# A minibinder interface with L-fucose mutarotase

Target, L-fucose mutarotase from Alphaproteobacteria: MTRRLVLALDLVSDAALIADYENLHRPGGVWPEVLDHIRASGVVEMQIWRVDDRMVMVAEVTDDYPRPTPAAQDEAVSRWETLMWRFQKALPAAQAGEKWRPMQPIFDLSQHEPLAGGME

Starting binder, 90 residues: MKKEKLAKLREAAIEMADAQIEFYREELGEKSVLLKFAKEDRELLREGDDEEIKEAVDFVSAMLYFSEDFAGGHAELIKKFEDAVKEYKK

The target site is mostly helical. Leu17, Leu24, Leu83, Trp85, Phe87 and the loop residue Trp31 provide nonpolar surface, interspersed with Ala16, Thr82 and the charged Asp20, Arg79 and Arg86. The binder presents helices 2 and 3 and the loop that follows them. All structures and binding outcomes here come from prediction rather than measurement. Every substitution is in the binder, and each variant is built on and compared with the current lead, initially the starting design.

## The surface around target Arg86 and Trp31

If the binder takes on Asp41Leu and Phe59Tyr, its predicted engagement with the target is severely impaired. In the current lead, Asp41 on helix 2 forms a salt bridge with target Arg86, while Phe59 on helix 3 lies against target Thr82 and Arg86. The variant has no reliable placement. Leucine cannot pair with a charge, a plausible cost, but the two effects cannot be separated.

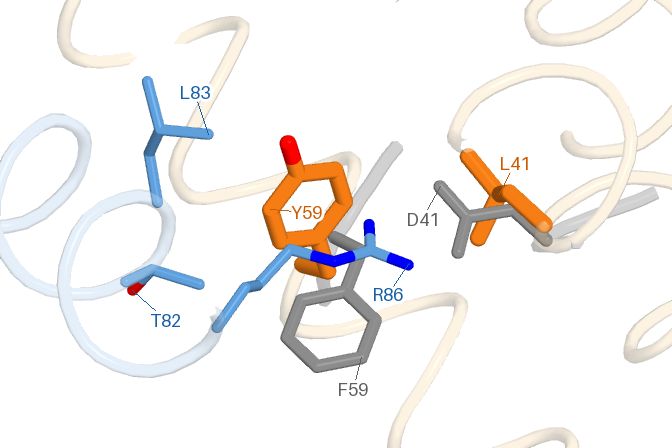
Asp41Leu and Phe59Tyr near target Thr82, Leu83 and Arg86, overlaid on the earlier pose, with old side chains gray, new ones orange and target residues blue. Each close-up shows one of several predicted models, with close polar atoms joined by dashes; the text follows the consensus of the predictions, so the two can differ.

Given Phe59Tyr and Met63Arg, the variant is expected to fall far short of the current lead. Met63, on helix 3, originally rests against target Trp31 and Leu83. Arginine would bring positive charge to this nonpolar patch on an already arginine-bearing face, although no dependable complex emerges to confirm that explanation.

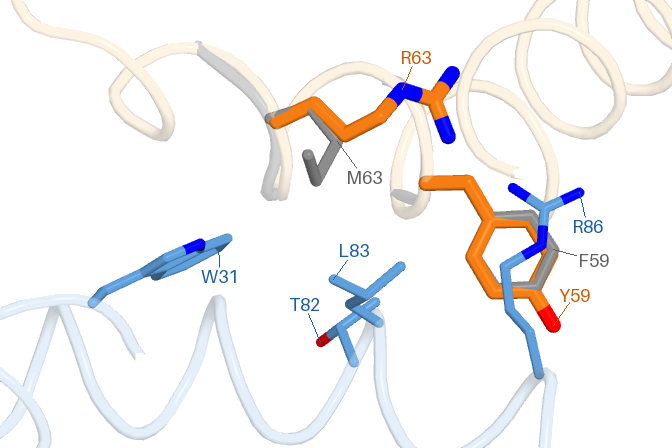
Phe59Tyr and Met63Arg overlaid on the earlier pose, with target Trp31, Thr82, Leu83 and Arg86.

Our calculations indicate that Asp41Glu with Phe66Leu strongly disfavors complex formation. Glutamate retains the charge that pairs with target Arg86 but extends it by a methylene, and leucine replaces a loop aromatic that contacts target Trp31. Both changes are fairly conservative, and the original contacts do not explain why the pose becomes uncertain.

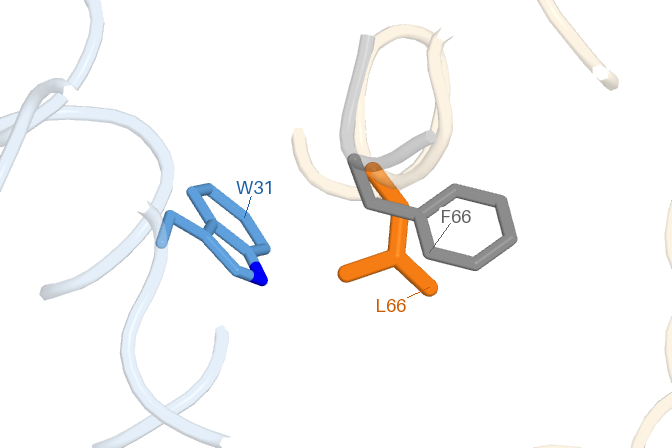
Phe66Leu overlaid on the earlier pose, beside target Trp31.

## The packing faces of helices 2 and 3

Combining Val33Ala, Leu34Lys, Asp58Ser and Phe59Met is predicted to weaken binding greatly. The binder shifts: Ala33 meets target Leu17 where valine met Asp20 and Phe87, and Lys34 forms a salt bridge with target Asp20. Ser58 reaches target Arg79, and Met59 adds target Leu83 to its partners. However, binder Phe37 loses target Leu83 and Phe87, and binder Glu40 loses its salt bridge to target Arg86. The new contacts apparently do not compensate.

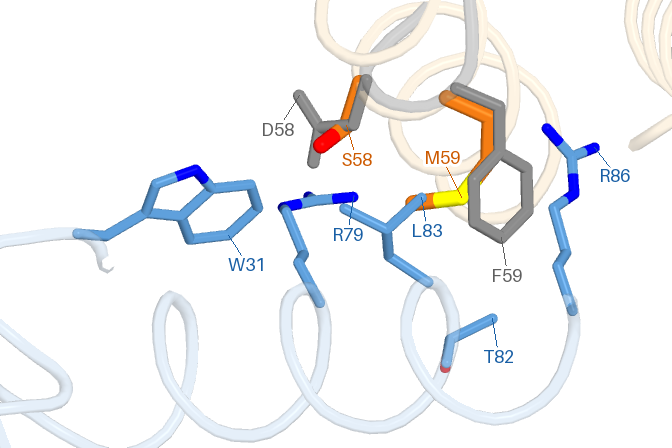
Phe59Met and Asp58Ser with target Trp31, Arg79, Thr82, Leu83 and Arg86, the old binder overlaid on the new pose.

With Phe37Met, Glu40Ser, Asp41Gly and Met63Glu, the binder is predicted to grip the target far less well, and its position is unresolved. Phe37, on helix 2, normally spans target Leu17, Leu83, Arg86 and Phe87. This variant removes that ring and both acidic partners of target Arg86, places helix-destabilizing glycine in helix 2, and introduces a charge where Met63 made nonpolar contacts. Any of these could contribute.

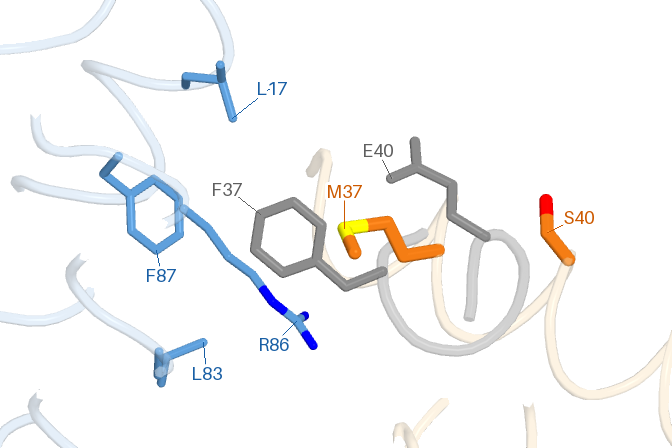
Phe37Met and Glu40Ser with target Leu17, Leu83, Arg86 and Phe87.

The variant carrying Phe37Trp, Phe59His and Ala62Leu is modelled to engage the target much less strongly than the current lead. No convincing arrangement is found. Tryptophan enlarges the central ring, histidine makes position 59 more polar, and leucine adds bulk where Ala62 of helix 3 sits against target Arg79 and Thr82. Crowding is one possible cause.

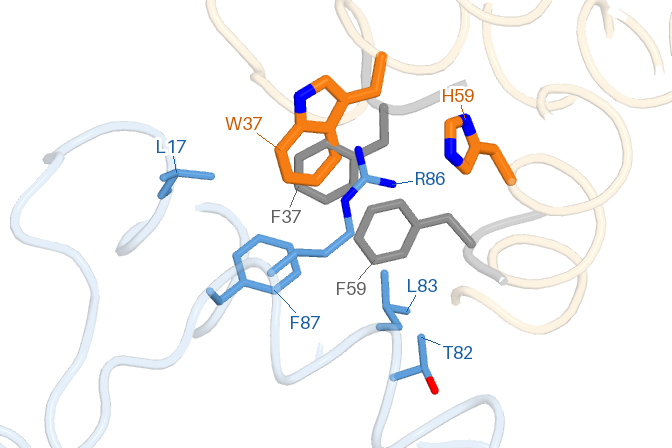
Phe37Trp and Phe59His with target Leu17, Thr82, Leu83, Arg86 and Phe87.

If the binder acquires Val33Leu and Ala62Gly, its engagement is expected to be much reduced. Leucine changes the shape presented to target Asp20 and Phe87, while glycine removes the methyl facing target Arg79 and Thr82 and may loosen helix 3. With no trustworthy pose, neither explanation can be checked.

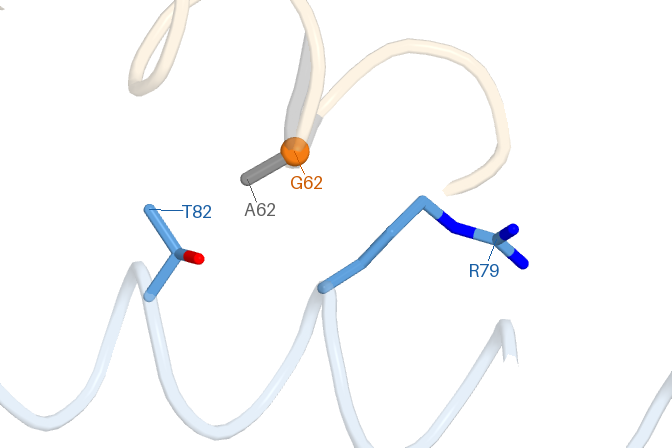
Ala62Gly overlaid on the earlier pose, with target Arg79 and Thr82.

Given Phe37Lys, Phe59Tyr, Tyr65Gln and Phe66Tyr, the variant is expected to bind far more weakly than the current lead, again without a defined placement. Lysine would put a positive charge among nonpolar residues and beside target Arg86. In the loop, glutamine removes the ring lying on target Arg79, and tyrosine adds a hydroxyl near target Trp31. The starting design remains the current lead.

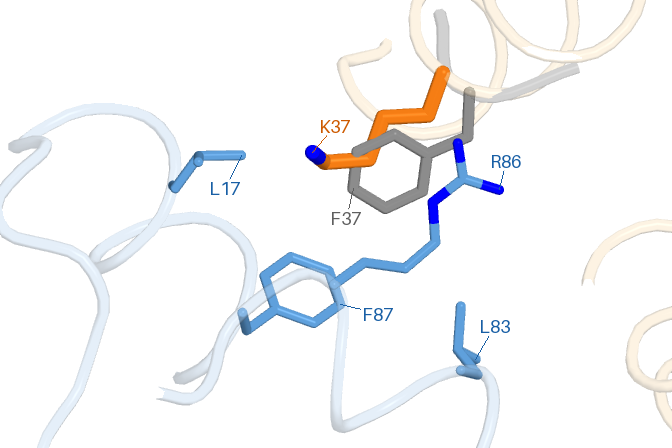
Phe37Lys overlaid on the earlier pose, with target Leu17, Leu83, Arg86 and Phe87.

## The flanks at target Asp20 and Arg79

Our calculations indicate that Val33Asn, Leu34Phe and Asp58Lys together favor complex formation. On helix 2, Asn33 contacts target Leu17 and hydrogen-bonds to Asp20, which valine could only rest against. Leu34 merely grazed target Leu83, whereas Phe34 settles against Leu24 and Phe87. Position 58 stays peripheral to target Thr82.

Elsewhere, binder Glu82 on helix 4 gains a salt bridge to target Arg79. Binder Phe37, Glu40 and Met63 lose their interactions with target Leu83, Arg86 and Trp31, respectively. Better polar matching and new aromatic packing plausibly outweigh these losses, and this variant becomes the current lead.

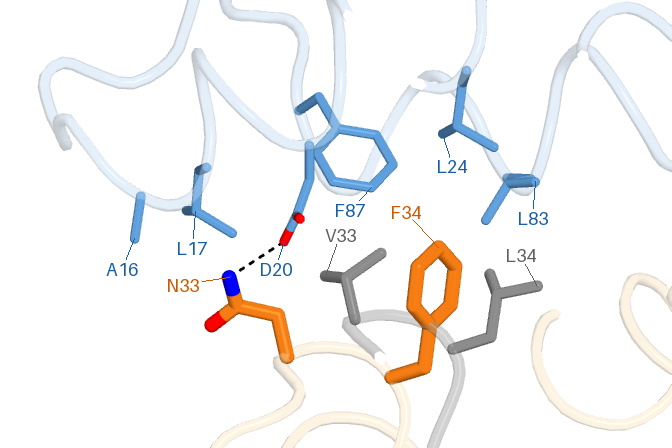
Val33Asn and Leu34Phe with target Ala16, Leu17, Asp20, Leu24, Leu83 and Phe87.

Adding Phe59Tyr and Phe66Leu is predicted to improve binding. Tyr59 retains target Thr82 and Arg86, and Leu66, like its predecessor in this background, makes only glancing contacts. Binder Ser61 gains a hydrogen bond to target Arg79, and target Leu83 now meets binder Ala62 instead of Met63, suggesting a subtle reseating of helix 3. Both substitutions appeared in poorly rated variants above, so their effects seem to depend on context. Both are carried forward.

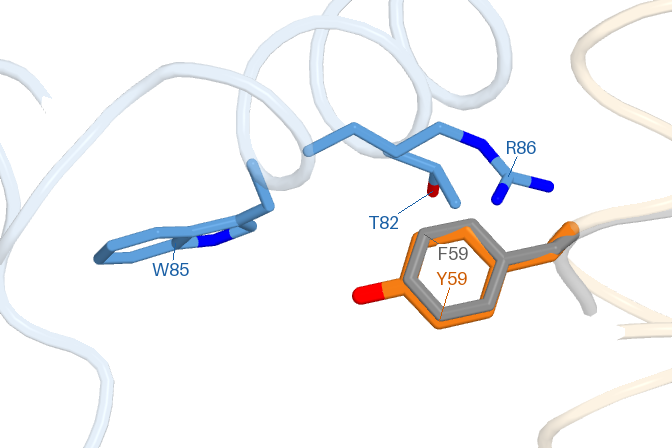
Phe59Tyr with target Thr82, Trp85 and Arg86.

With Asp18Glu, Lys54Ala, Val57Ala and Ser61Asp, the binder is predicted to grip the target better. Only position 61, on helix 3, makes steady target contact. Aspartate preserves the backbone hydrogen bond with target Arg79 and adds packing and a salt bridge, while binder Tyr59 gains target Trp85. Charge pairing is the likeliest explanation, although the alanines may also stabilize the helix. All four substitutions enter the current lead.

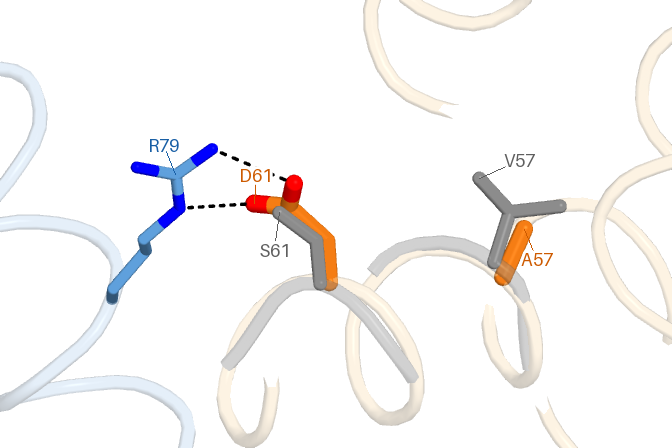
Ser61Asp and Val57Ala, shown with target Arg79.

The variant combining Asn33Ile, Lys58Asp, Tyr59Phe and Gly72Glu is computed to engage the target less strongly than the current lead. Ile33 contacts target Leu17, Asp20 and Phe87 but supplies no hydrogen bond. Phe59 lacks target Trp85, and binder Phe34 loses target Leu24 and Phe87. Asp58 stays marginal, and Glu72 has no steady partner. Binder Phe37 and Glu40 recover target Leu83 and Arg86, apparently a poor exchange.

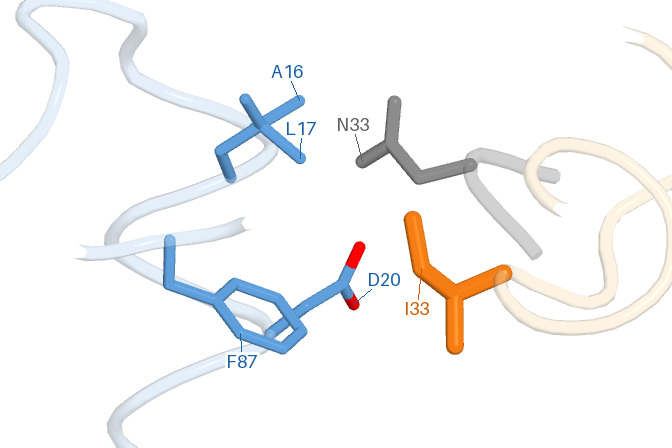
Asn33Ile with target Ala16, Leu17, Asp20 and Phe87.

## The central ring and surrounding charges

If the binder takes on Phe37Gln and Glu40Asp, its predicted engagement is greatly diminished, and no credible pose remains. Glu40 only brushes target Arg86 in the current lead, whereas Phe37 covers Leu17, Arg86 and Phe87. Replacing that broad nonpolar ring with an amide is therefore the more probable cause.

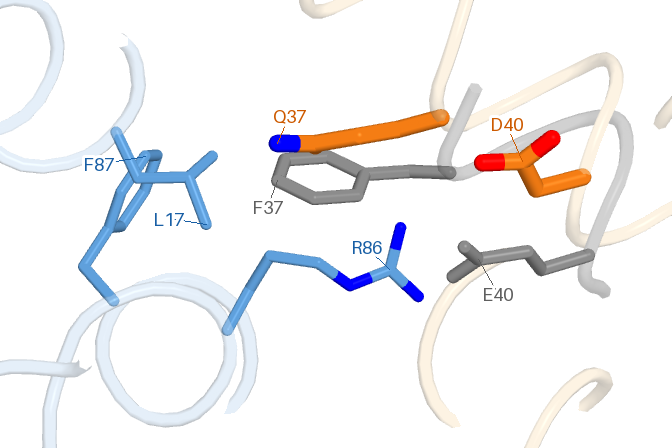
Phe37Gln and Glu40Asp with target Leu17, Arg86 and Phe87.

Given Met63His and Glu82Arg, the variant is expected to fall short of the current lead. His63 contacts target Leu83 and hydrogen-bonds to Arg86, both of which methionine scarcely reached. Binder Arg82, however, replaces a salt bridge with a positive charge close to target Arg79, and binder Asp61 loses its backbone hydrogen bond there. Repulsion may outweigh the added contacts.

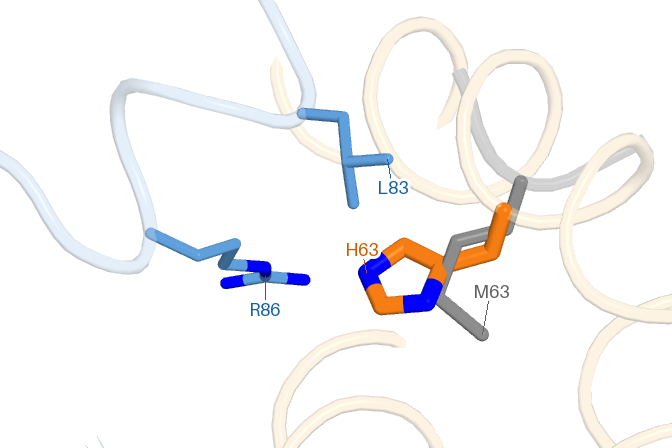
Met63His with target Leu83 and Arg86.

Our calculations indicate that Asn33Leu, Phe34Arg, Lys58Gln and Asp61Tyr strongly disfavor the complex. Leu33 keeps target Leu17 but cannot hydrogen-bond to Asp20, and Tyr61 gives up every interaction with target Arg79. The binder moves, with Gln58 now reaching target Trp31 and Arg79, and binder Phe37 leaving target Phe87. Arg34 trades nonpolar packing for a salt bridge to target Asp20. As with Lys34, this pairing accompanies displacement and may draw helix 2 out of register.

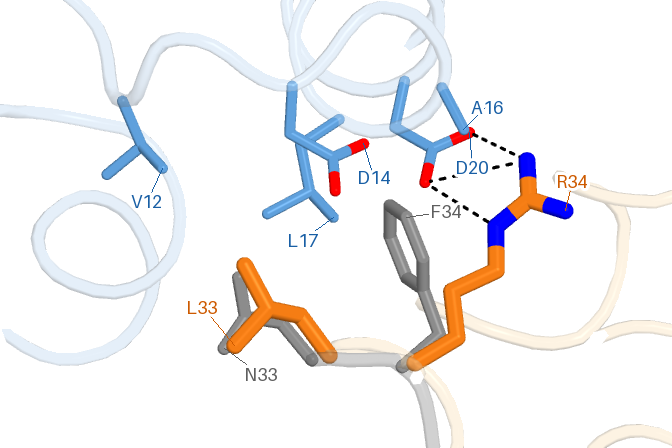
Asn33Leu and Phe34Arg with target Val12, Asp14, Ala16, Leu17 and Asp20, the old binder overlaid on the new pose.

Pairing Phe37Ile with Glu82Arg is expected to impair binding severely, and it leaves the placement undetermined. Binder Arg82 again removes an acidic partner of target Arg79, but a pose survived that change alongside His63. This suggests that branched isoleucine, though hydrophobic, cannot replace a flat ring across target Leu17, Arg86 and Phe87.

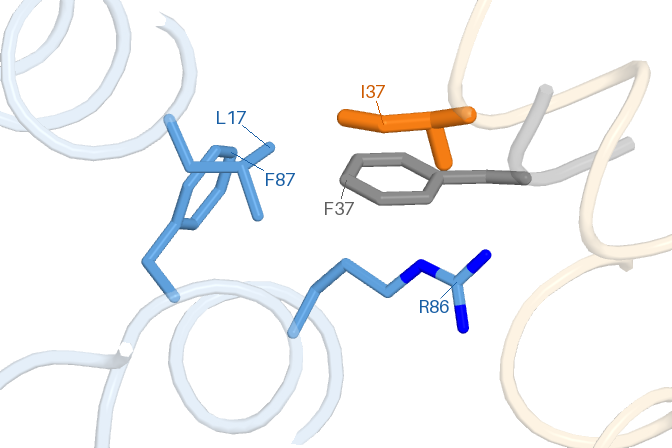
Phe37Ile with target Leu17, Arg86 and Phe87.

## The assembled interface

The best design carries Asp18Glu, Val33Asn, Leu34Phe, Lys54Ala, Val57Ala, Asp58Lys, Phe59Tyr, Ser61Asp and Phe66Leu. Its interface is modelled with confidence, and its predicted binding is far better than that of the starting design.

Final binder: MKKEKLAKLREAAIEMAEAQIEFYREELGEKSNFLKFAKEDRELLREGDDEEIAEAAKYVDAMLYLSEDFAGGHAELIKKFEDAVKEYKK

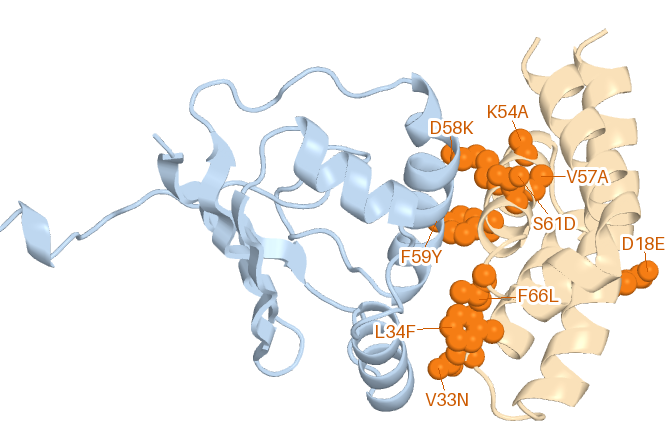
The final complex, with the target pale blue, the binder pale orange and side chains that differ from the start as orange spheres.

The predictions favor an aromatic center bordered by matched polar groups, although no substitution is tested alone. Binder Phe37 covers target Leu17, Arg86 and Phe87, Phe34 extends the packing to target Leu24, and Tyr59 lies across target Thr82, Trp85 and Arg86. A small alanine at position 62 fits against target Arg79, Thr82 and Leu83. Around this center, binder Asn33 hydrogen-bonds to target Asp20, and Asp41 pairs with target Arg86. Binder Asp61 and Glu82 both pair with target Arg79, while Tyr65 lies against it.

The predictions argue against replacing binder Phe37 or Asp41, even with similar residues, and against either glycine or bulk at position 62. They also disfavor a basic residue at position 34, an aliphatic replacement for Asn33, and removing or reversing the negative charges that face target Arg79.